This post concerns a DUF4367 domain-containing protein from Ruminococcus bicirculans, and a minibinder aimed at it.

Target sequence: MREAVCDFFMNIFSDHTEIIADSEIENSYPHSIDEEYHISSLPNGFKQVDYDKMENSIIITYFKDDDYIFFEQYTKDAYLSNYDNEQSTFESYTDENGQEYLVHNTDHDHTFIWDNGKYIFEICSNLNKRSVLELCESTKIK
Starting minibinder sequence: MDKADRILQYAKEFSDRGIPFESPPIEDAIDNLDADEAQREFGEKEWRRFVKYVEYLIEREEQ

Predicted complex (target, then binder):
């Protein structure tokens, strides 16, 4: 499991490392959030209760009854400092459009992590797995 | 009383009512009311999420 997580990010990082090593193309990825993304299809009844934006990350918290959705957007360098703390049970999943996710499932919630080529996103929610995937797929630039 | 200590006390009350926070090391920290251990076992990100969720539950109970 740890190897699967490492392989996923190492493949992405390796492709970008090849670009950087090949030329003077440095810092081809943003070091600050210049384009804010959001969940465009929030389920009925969820309310945003917190919005925390920093230079290199955005965290938005939604609650409805006993349910939660945590949405997070990171620059790549900000995220890489945190991925070693992920649980070793992450699995890879590829949706119908070819988007690859790292997925961690517990008895209570699901966490999806993905990369759009520019930023890394994470959604954690105790909604069912299919609903969480739909939140990920609805994530769009504001 | 320290905020972290109060959060753990309330979380333990919620756990007794069937709102689980699952992993054995975290459950042990909550049962022992050991805020330092709980924060170490959660990690920073998960601890922040946990605190926000418990605070939300507290506010909902007070309505």
């Amino acid at each position: 499991m740890r190897e699967a997580v490492c392989d996923f990010f190492m493949n992405i990082f390796s492709d970008h490392t090849e670009i950087i090593a090949d030329s003077e193309i440095e810092n081809s990825y943003p070091h600050s959030i210049d384009e804010e993304y959001h969940i465009s299809s929030l389920p009925n009844g969820f309310k945003q209760v917190d919005y925390d934006k920093m230079e290199n990350s955005i965290i938005i918290t939604y609650f409805k009854d006993d349910d939660y959705i945590f949405f997070e957007q990171y620059t790549k360098d900000a995220y890489l400092s945190n991925y070693d703390n992920e649980q070793s049970t992450f699995e890879s999943y590829t949706d119908e459009n070819g988007q690859e996710y790292l997925v961690h499932n517990t008895d209570h919630d699901h966490t999806f992590i993905w990369d759009n080529g520019k930023y890394i996103f994470e959604i954690c929610s105790n909604l069912n797995k299919r609903s969480v995937l739909e939140l990920c797929e609805s994530t769009k630039i504001k | 009383m320290d905020k972290a200590d109060r959060i753990l006390q309330y979380a333990k009350e919620f756990s007794d009512r069937g709102i689980p926070f699952e992993s054995p090391p975290i459950e042990d920290a909550i049962d022992n009311l050991d805020a330092d251990e709980a924060q170490r076992e959660f990690g920073e990100k998960e601890w922040r999420r946990f605190v926000k969720y418990v605070e939300y539950l507290i506010e909902r109970e007070e309505q």

Everything here, structures and outcomes alike, is computed; no assay has tested any of it.

The first mutant combines Glu22Thr + Lys52His. Glu22, in a binder loop, makes only a marginal contact with the target's His108. Lys52, on the binder's third helix, forms a salt bridge with the target's Asp50. The Glu22Thr + Lys52His mutation compromises predicted affinity for the target, so the starting design remains the incumbent, the best design so far. The model offers no reliable placement for either new side chain. A plausible reason is charge: histidine is mostly neutral at physiological pH, so it is a weaker partner for Asp50 than lysine.

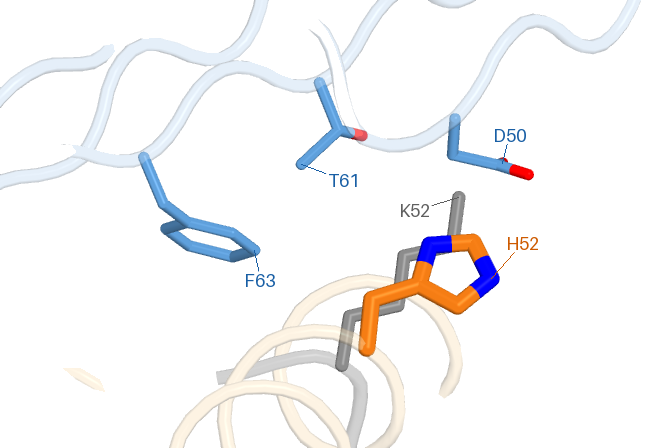
Close-up of Lys52His, with the old side chain in gray, the new one in orange and the target's Asp50, Thr61 and Phe63 in blue. The close-ups each come from a single predicted structure, whose polar contacts are dashed; some don't hold up in repeat predictions, and the text doesn't count them.

Next comes Tyr53Asn + Tyr56Val, two changes on helix 3. Tyr53 lies against the target's Phe63 and Tyr68 and hydrogen-bonds to the backbone of Asp66. Tyr56 lies against Phe63 and Asp65, with a hydrogen bond to the backbone of Asp65. Note re Tyr53Asn + Tyr56Val: it is predicted to weaken affinity for the target, and by a wide margin. The incumbent stands. The new residues can't be placed with confidence, but both are smaller and neither is aromatic, so they probably cover Phe63 less well.

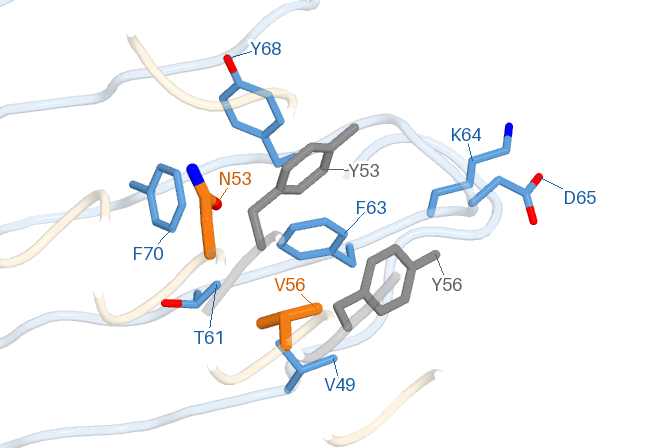
Close-up of Tyr53Asn and Tyr56Val, with the target's Val49, Thr61, Phe63, Lys64, Asp65, Tyr68 and Phe70.

The third mutant, Glu22Asp + Tyr53Phe, returns to two of those positions. Glu22 still grazes His108, and Tyr53 still has its aromatic contacts and its hydrogen bond to the Asp66 backbone. In this model, Glu22Asp + Tyr53Phe appears to leave the binder worse at binding the target, and the incumbent is kept. Phe53 holds on to Phe63 and Tyr68 and also touches Asp66, while the binder's Arg60 now leans on Asp65. Asp22 has no lasting contact. Phenylalanine has no hydroxyl, so the lost hydrogen bond is a likely contributor.

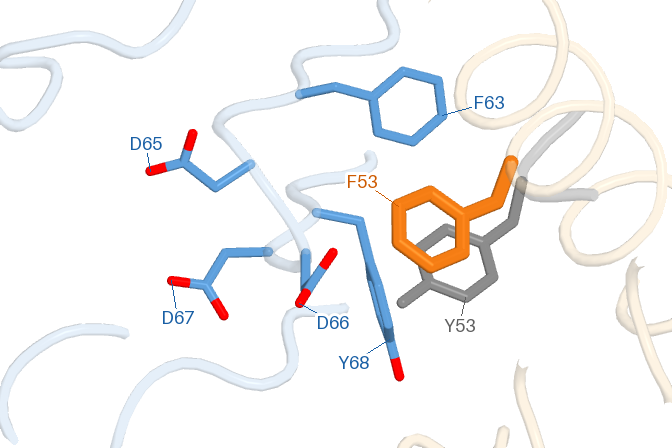
Close-up of Tyr53Phe, with the target's Phe63, Asp65, Asp66, Asp67 and Tyr68.

Arg40Ala + Arg60Gln follows. Arg40, on helix 2, has no steady contact with the target. Arg60, towards the end of helix 3, hydrogen-bonds to the backbone of the target's Asp65 and forms a salt bridge with Asp66. Swapping in Arg40Ala + Arg60Gln will, by prediction, leave the binder a weaker binder of the target, so the incumbent holds its place. Neither replacement has a dependable pose. Glutamine is polar but uncharged, so it can't form the salt bridge to Asp66, which may explain the drop.

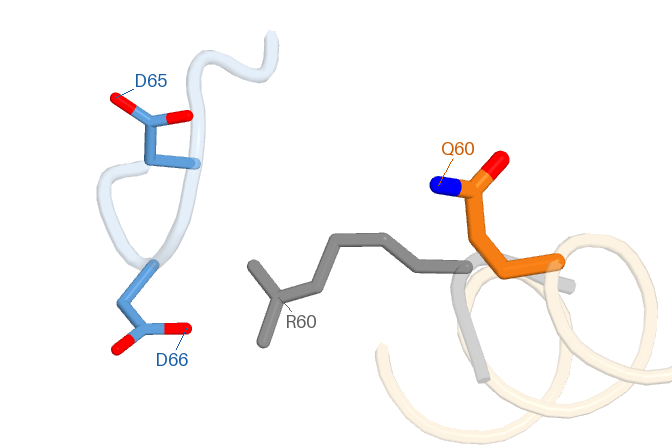
Close-up of Arg60Gln, with the variant laid onto the earlier design's pose, near the target's Asp65 and Asp66.

Arg49Glu + Arg60Gly changes two arginines on helix 3. Arg49 rests against the target's Phe70 and Cys124 and forms salt bridges with Glu72 and Glu122; Arg60 has the Asp65 and Asp66 contacts just described. In the Arg49Glu + Arg60Gly variant, predicted recognition of the target is far poorer than in the incumbent, which stays. The contacts of the new residues are uncertain. Still, Glu49 would put a negative charge where the target already has two, and repulsion is a reasonable inference.

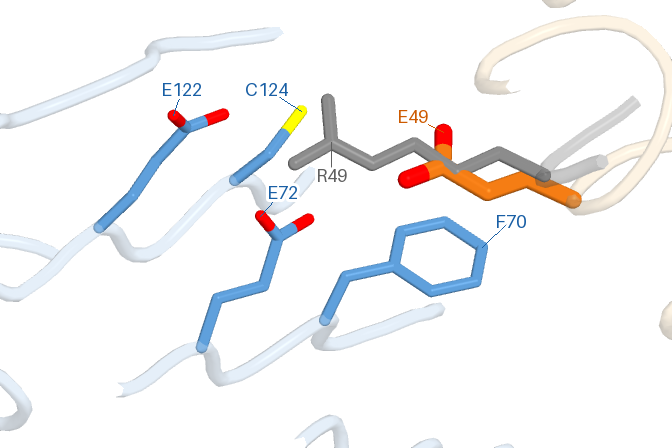
Close-up of Arg49Glu, with the target's Phe70, Glu72, Glu122 and Cys124.

In Phe21His + Lys45Pro, Phe21 is a loop residue with no steady target contact, while Lys45, near the start of helix 3, forms salt bridges with the target's Glu72 and Glu122. The Phe21His + Lys45Pro mutation boosts predicted affinity for the target, and this mutant becomes the incumbent. His21 makes a faint contact with Asp66, and Pro45 has no steady contact at all. On paper the binder has given up two salt bridges, so the contacts don't explain the gain, nor do they show which mutation brings it.

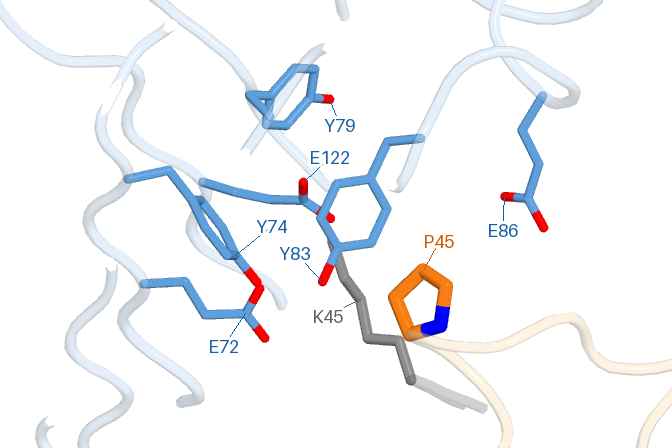
Close-up of Lys45Pro, with the target's Glu72, Tyr74, Tyr79, Tyr83, Glu86 and Glu122.

Pro24Ser + Phe42Asn is built on that new incumbent. Pro24, in a binder loop, sits against the target's His108; Phe42, on helix 2, has no steady contact. Note re Pro24Ser + Phe42Asn: it is predicted to weaken affinity for the target severely, and the incumbent is unchanged. The binder shifts in its modelled pose, and neither Ser24 nor Asn42 finds a lasting contact. Serine is smaller and more polar than proline, which may cost the loop its hold on His108.

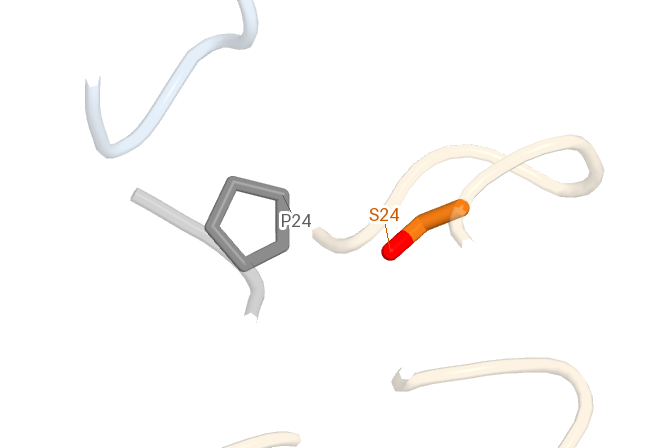
Close-up of Pro24Ser, with the old binder laid onto the new pose; no target residue is close enough to be drawn.

Pro24His + Glu46Asp pairs the same loop proline with a helix 3 residue. Pro24 again touches His108, and Glu46 sits uncomfortably near the target's Glu86, which has the same charge. In this model, Pro24His + Glu46Asp appears to leave the binder much worse at binding the target. The incumbent survives. The pose moves once more, and both new residues lack steady contacts. Aspartate keeps the negative charge of glutamate, so the swap offers no electrostatic remedy, and the contact between Pro24 and His108 is gone as well.

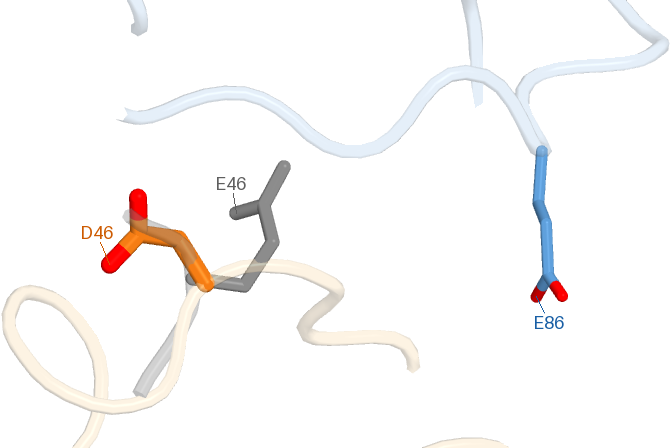
Close-up of Glu46Asp, with the target's Glu86.

With Arg49His + Lys52Asn, two basic residues of helix 3 change together. Arg49 contacts Phe70 and Cys124 and pairs with Glu72 and Glu122; Lys52 pairs with Asp50 and, in this incumbent, also touches Phe70. Swapping in Arg49His + Lys52Asn will, by prediction, leave the binder a far weaker binder of the target, so it is not carried forward. No trustworthy pose emerges for either residue. Asparagine is neutral and histidine mostly so, and this loss of positive charge opposite acidic residues is the likeliest problem.

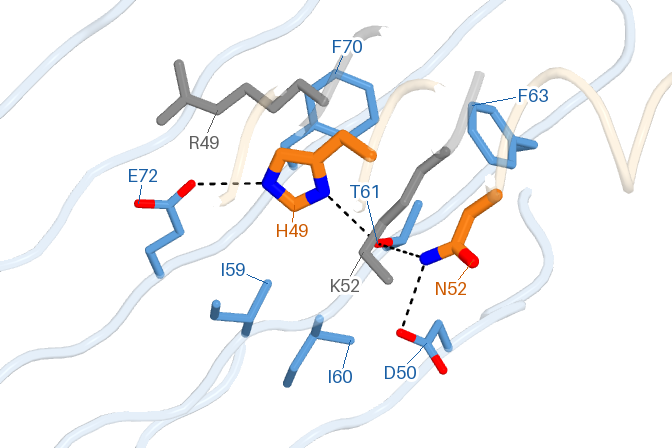
Close-up of Arg49His and Lys52Asn, with the target's Asp50, Ile59, Ile60, Thr61, Phe63, Phe70 and Glu72.

Arg49Lys + Arg60Lys is a gentler test, since both positions keep their positive charge. The old arginines have the contacts already described: Phe70, Cys124, Glu72 and Glu122 for Arg49, Asp65 and Asp66 for Arg60. In the Arg49Lys + Arg60Lys variant, predicted recognition of the target is far poorer than in the incumbent, which remains. Lys49 keeps Phe70 and Glu72 but loses Cys124 and Glu122. Lys60 keeps its salt bridge to Asp66 and touches Asp65, without the backbone hydrogen bond. The pose shifts, and the binder's Arg48 lets go of Ile59 and Glu72. Charge alone seems not to be enough; arginine's larger, flatter head group probably matters too.

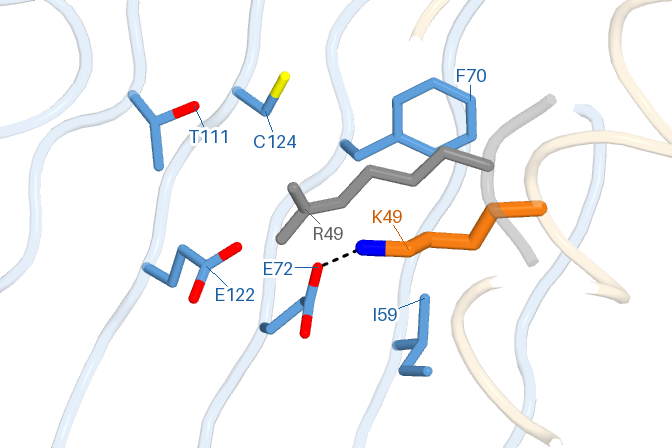
Close-up of Arg49Lys, with the target's Ile59, Phe70, Glu72, Thr111, Glu122 and Cys124.

Glu27His + Arg60Met joins a loop residue that just reaches His108 to the familiar Arg60, with its Asp65 hydrogen bond and Asp66 salt bridge. The Glu27His + Arg60Met mutation strongly compromises predicted affinity for the target, leaving the incumbent in place. The new side chains have no dependable positions. Methionine is uncharged and can't replace the salt bridge to Asp66, which is probably part of the loss.

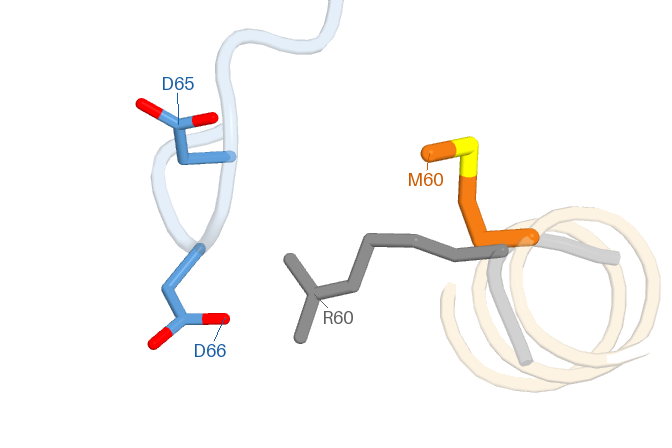
Close-up of Arg60Met, with the target's Asp65 and Asp66.

Ser23Pro + Pro45Lys puts lysine back at position 45. Ser23, in the loop, lightly touches the target's Tyr68 and Asn126; Pro45 has no steady contact. Note re Ser23Pro + Pro45Lys: it is predicted to weaken affinity for the target by a large margin, and the incumbent keeps Pro45. Lys45 does regain its salt bridges with Glu72 and Glu122, but Pro23 touches nothing steadily, the pose shifts, and Lys52 loses Phe70. The restored charge pairs evidently don't make up for the rest, though the culprit can't be singled out.

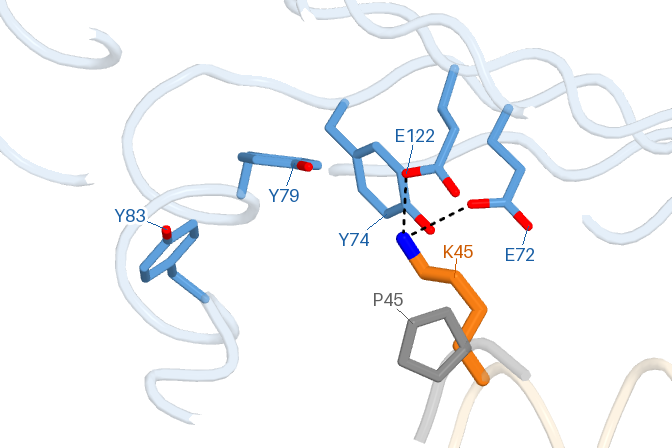
Close-up of Pro45Lys, with the target's Glu72, Tyr74, Tyr79, Tyr83 and Glu122.

Lys52His + Tyr53Lys alters neighbors on helix 3. Lys52 has its Asp50 salt bridge and Phe70 contact; Tyr53 covers Phe63, Asp66 and Tyr68 and hydrogen-bonds to the Asp66 backbone. In this model, Lys52His + Tyr53Lys appears to leave the binder far worse at binding the target, and the incumbent goes on. Neither new residue is placed reliably. Lysine has no aromatic ring to set against Phe63 and Tyr68, a likely handicap.

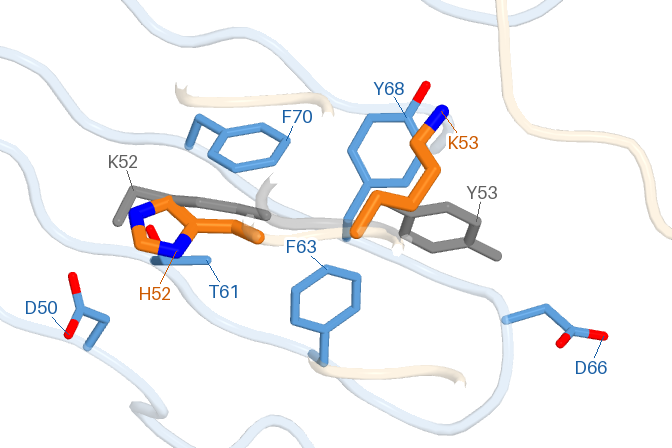
Close-up of Lys52His and Tyr53Lys, with the target's Asp50, Thr61, Phe63, Asp66, Tyr68 and Phe70.

Phe42Leu + Lys52Arg revisits two positions. Phe42 is still without steady target contact, and Lys52 still pairs with Asp50 and touches Phe70. Swapping in Phe42Leu + Lys52Arg will, by prediction, leave the binder a stronger binder of the target, and the mutant takes over as incumbent. Arg52 keeps the salt bridge and now lies against Asp50, Phe63 and Phe70, while Leu42 stays out of contact. Arginine's bigger head group probably lets it serve the acid and the aromatics together. One blemish appears: the binder's Glu46 now sits near the target's Glu122, like charge facing like.

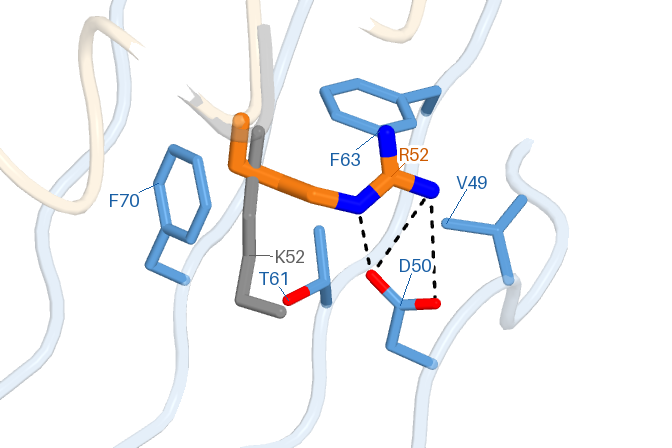
Close-up of Lys52Arg, with the target's Val49, Asp50, Thr61, Phe63 and Phe70.

Arg52Met + Arg60Phe replaces the new arginine, with its Asp50, Phe63 and Phe70 contacts, and Arg60, with its hold on Asp65 and Asp66. In the Arg52Met + Arg60Phe variant, predicted recognition of the target is far poorer than in the incumbent, which is retained. The model can't settle either side chain. Both replacements are hydrophobic and uncharged, so the salt bridges to Asp50 and Asp66 have no substitute.

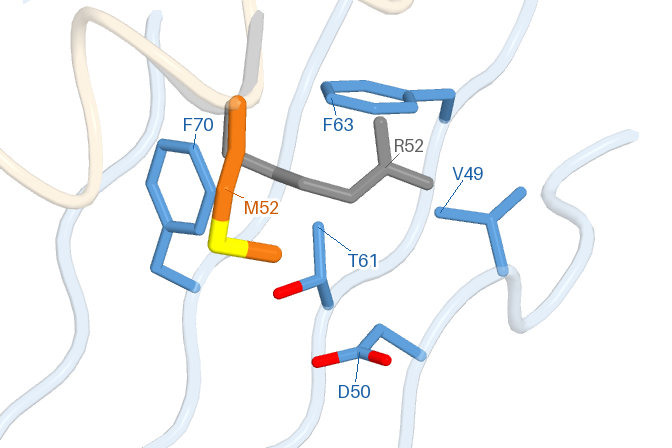
Close-up of Arg52Met, with the target's Val49, Asp50, Thr61, Phe63 and Phe70.

Pro45Arg + Tyr53Phe pairs a proline that now just brushes the target's Glu72 and Glu122 with Tyr53, which holds Phe63, Asp66 and Tyr68. The Pro45Arg + Tyr53Phe mutation badly compromises predicted affinity for the target, and the incumbent persists. Arg45 gains salt bridges with Glu72 and Glu122, and Phe53 keeps all its packing. What visibly disappears is the hydrogen bond to the Asp66 backbone, a plausible but perhaps incomplete explanation for so large a fall.

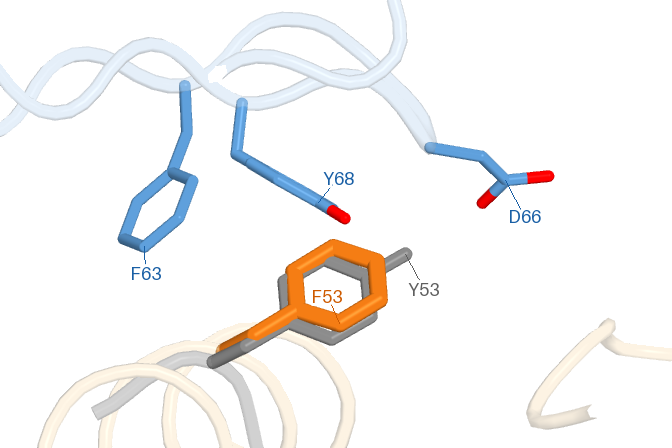
Close-up of Tyr53Phe, with the target's Phe63, Asp66 and Tyr68.

Glu44Lys + Glu46Arg reverses two charges on helix 3. Glu44 has no steady contact, and Glu46 is the residue crowding Glu122. Note re Glu44Lys + Glu46Arg: it is predicted to improve affinity for the target, and the mutant becomes the incumbent. Arg46 settles against His104, and Lys44 lightly touches Asp84. In the binder's loop, Glu27 now rests on His108, though Asp28 comes near the like-charged Asp107. Relief of the repulsion at Glu122 is a sensible explanation, shared between two mutations that were never separated.

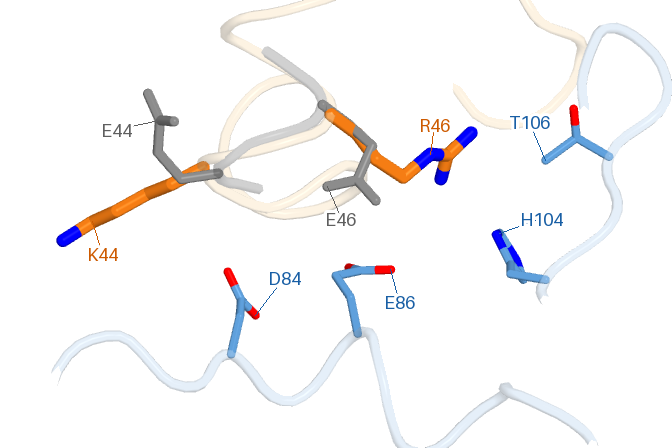
Close-up of Glu46Arg and Glu44Lys, with the target's Asp84, Glu86, His104 and Thr106.

That last mutant is the overall best, predicted to bind far better than the starting design. It carries Phe21His, Phe42Leu, Glu44Lys, Lys45Pro, Glu46Arg and Lys52Arg.

Final minibinder sequence: MDKADRILQYAKEFSDRGIPHESPPIEDAIDNLDADEAQRELGKPRWRRFVRYVEYLIEREEQ

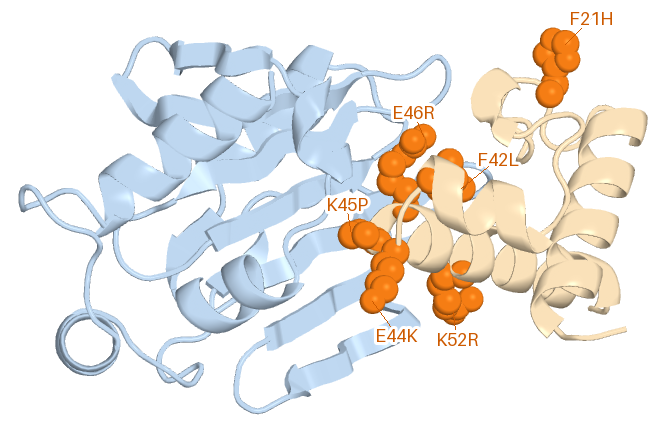
The whole final complex, with the target in pale blue, the binder in pale orange and the side chains that differ from the start as orange spheres.

What does this target want from a binder? The predictions favor a third helix rich in arginine and tyrosine, facing a surface that mixes acids with aromatics. Every mutant changes two residues at once, so these lessons are patterns, not isolated effects. Position 49 favors arginine, set among Phe70, Cys124, Glu72 and Glu122; glutamate, histidine and even lysine come with large losses. Position 60 also favors arginine, for Asp65 and Asp66, and none of its five replacements fares well. Position 52 needs a positive charge for Asp50, with arginine looking better than lysine. Position 53 favors tyrosine, for both its ring and its hydrogen bond, since phenylalanine falls short twice. Tyr56 appears to play a similar part beside Phe63 and Asp65, on thinner evidence. In the loop, Pro24 is worth keeping against His108. Avoid acidic side chains near Glu86 and Glu122, where arginine at position 46 looks better. And don't count salt bridges alone: at position 45, proline features in a gain, while lysine and arginine form such bridges in mutants that fall far behind.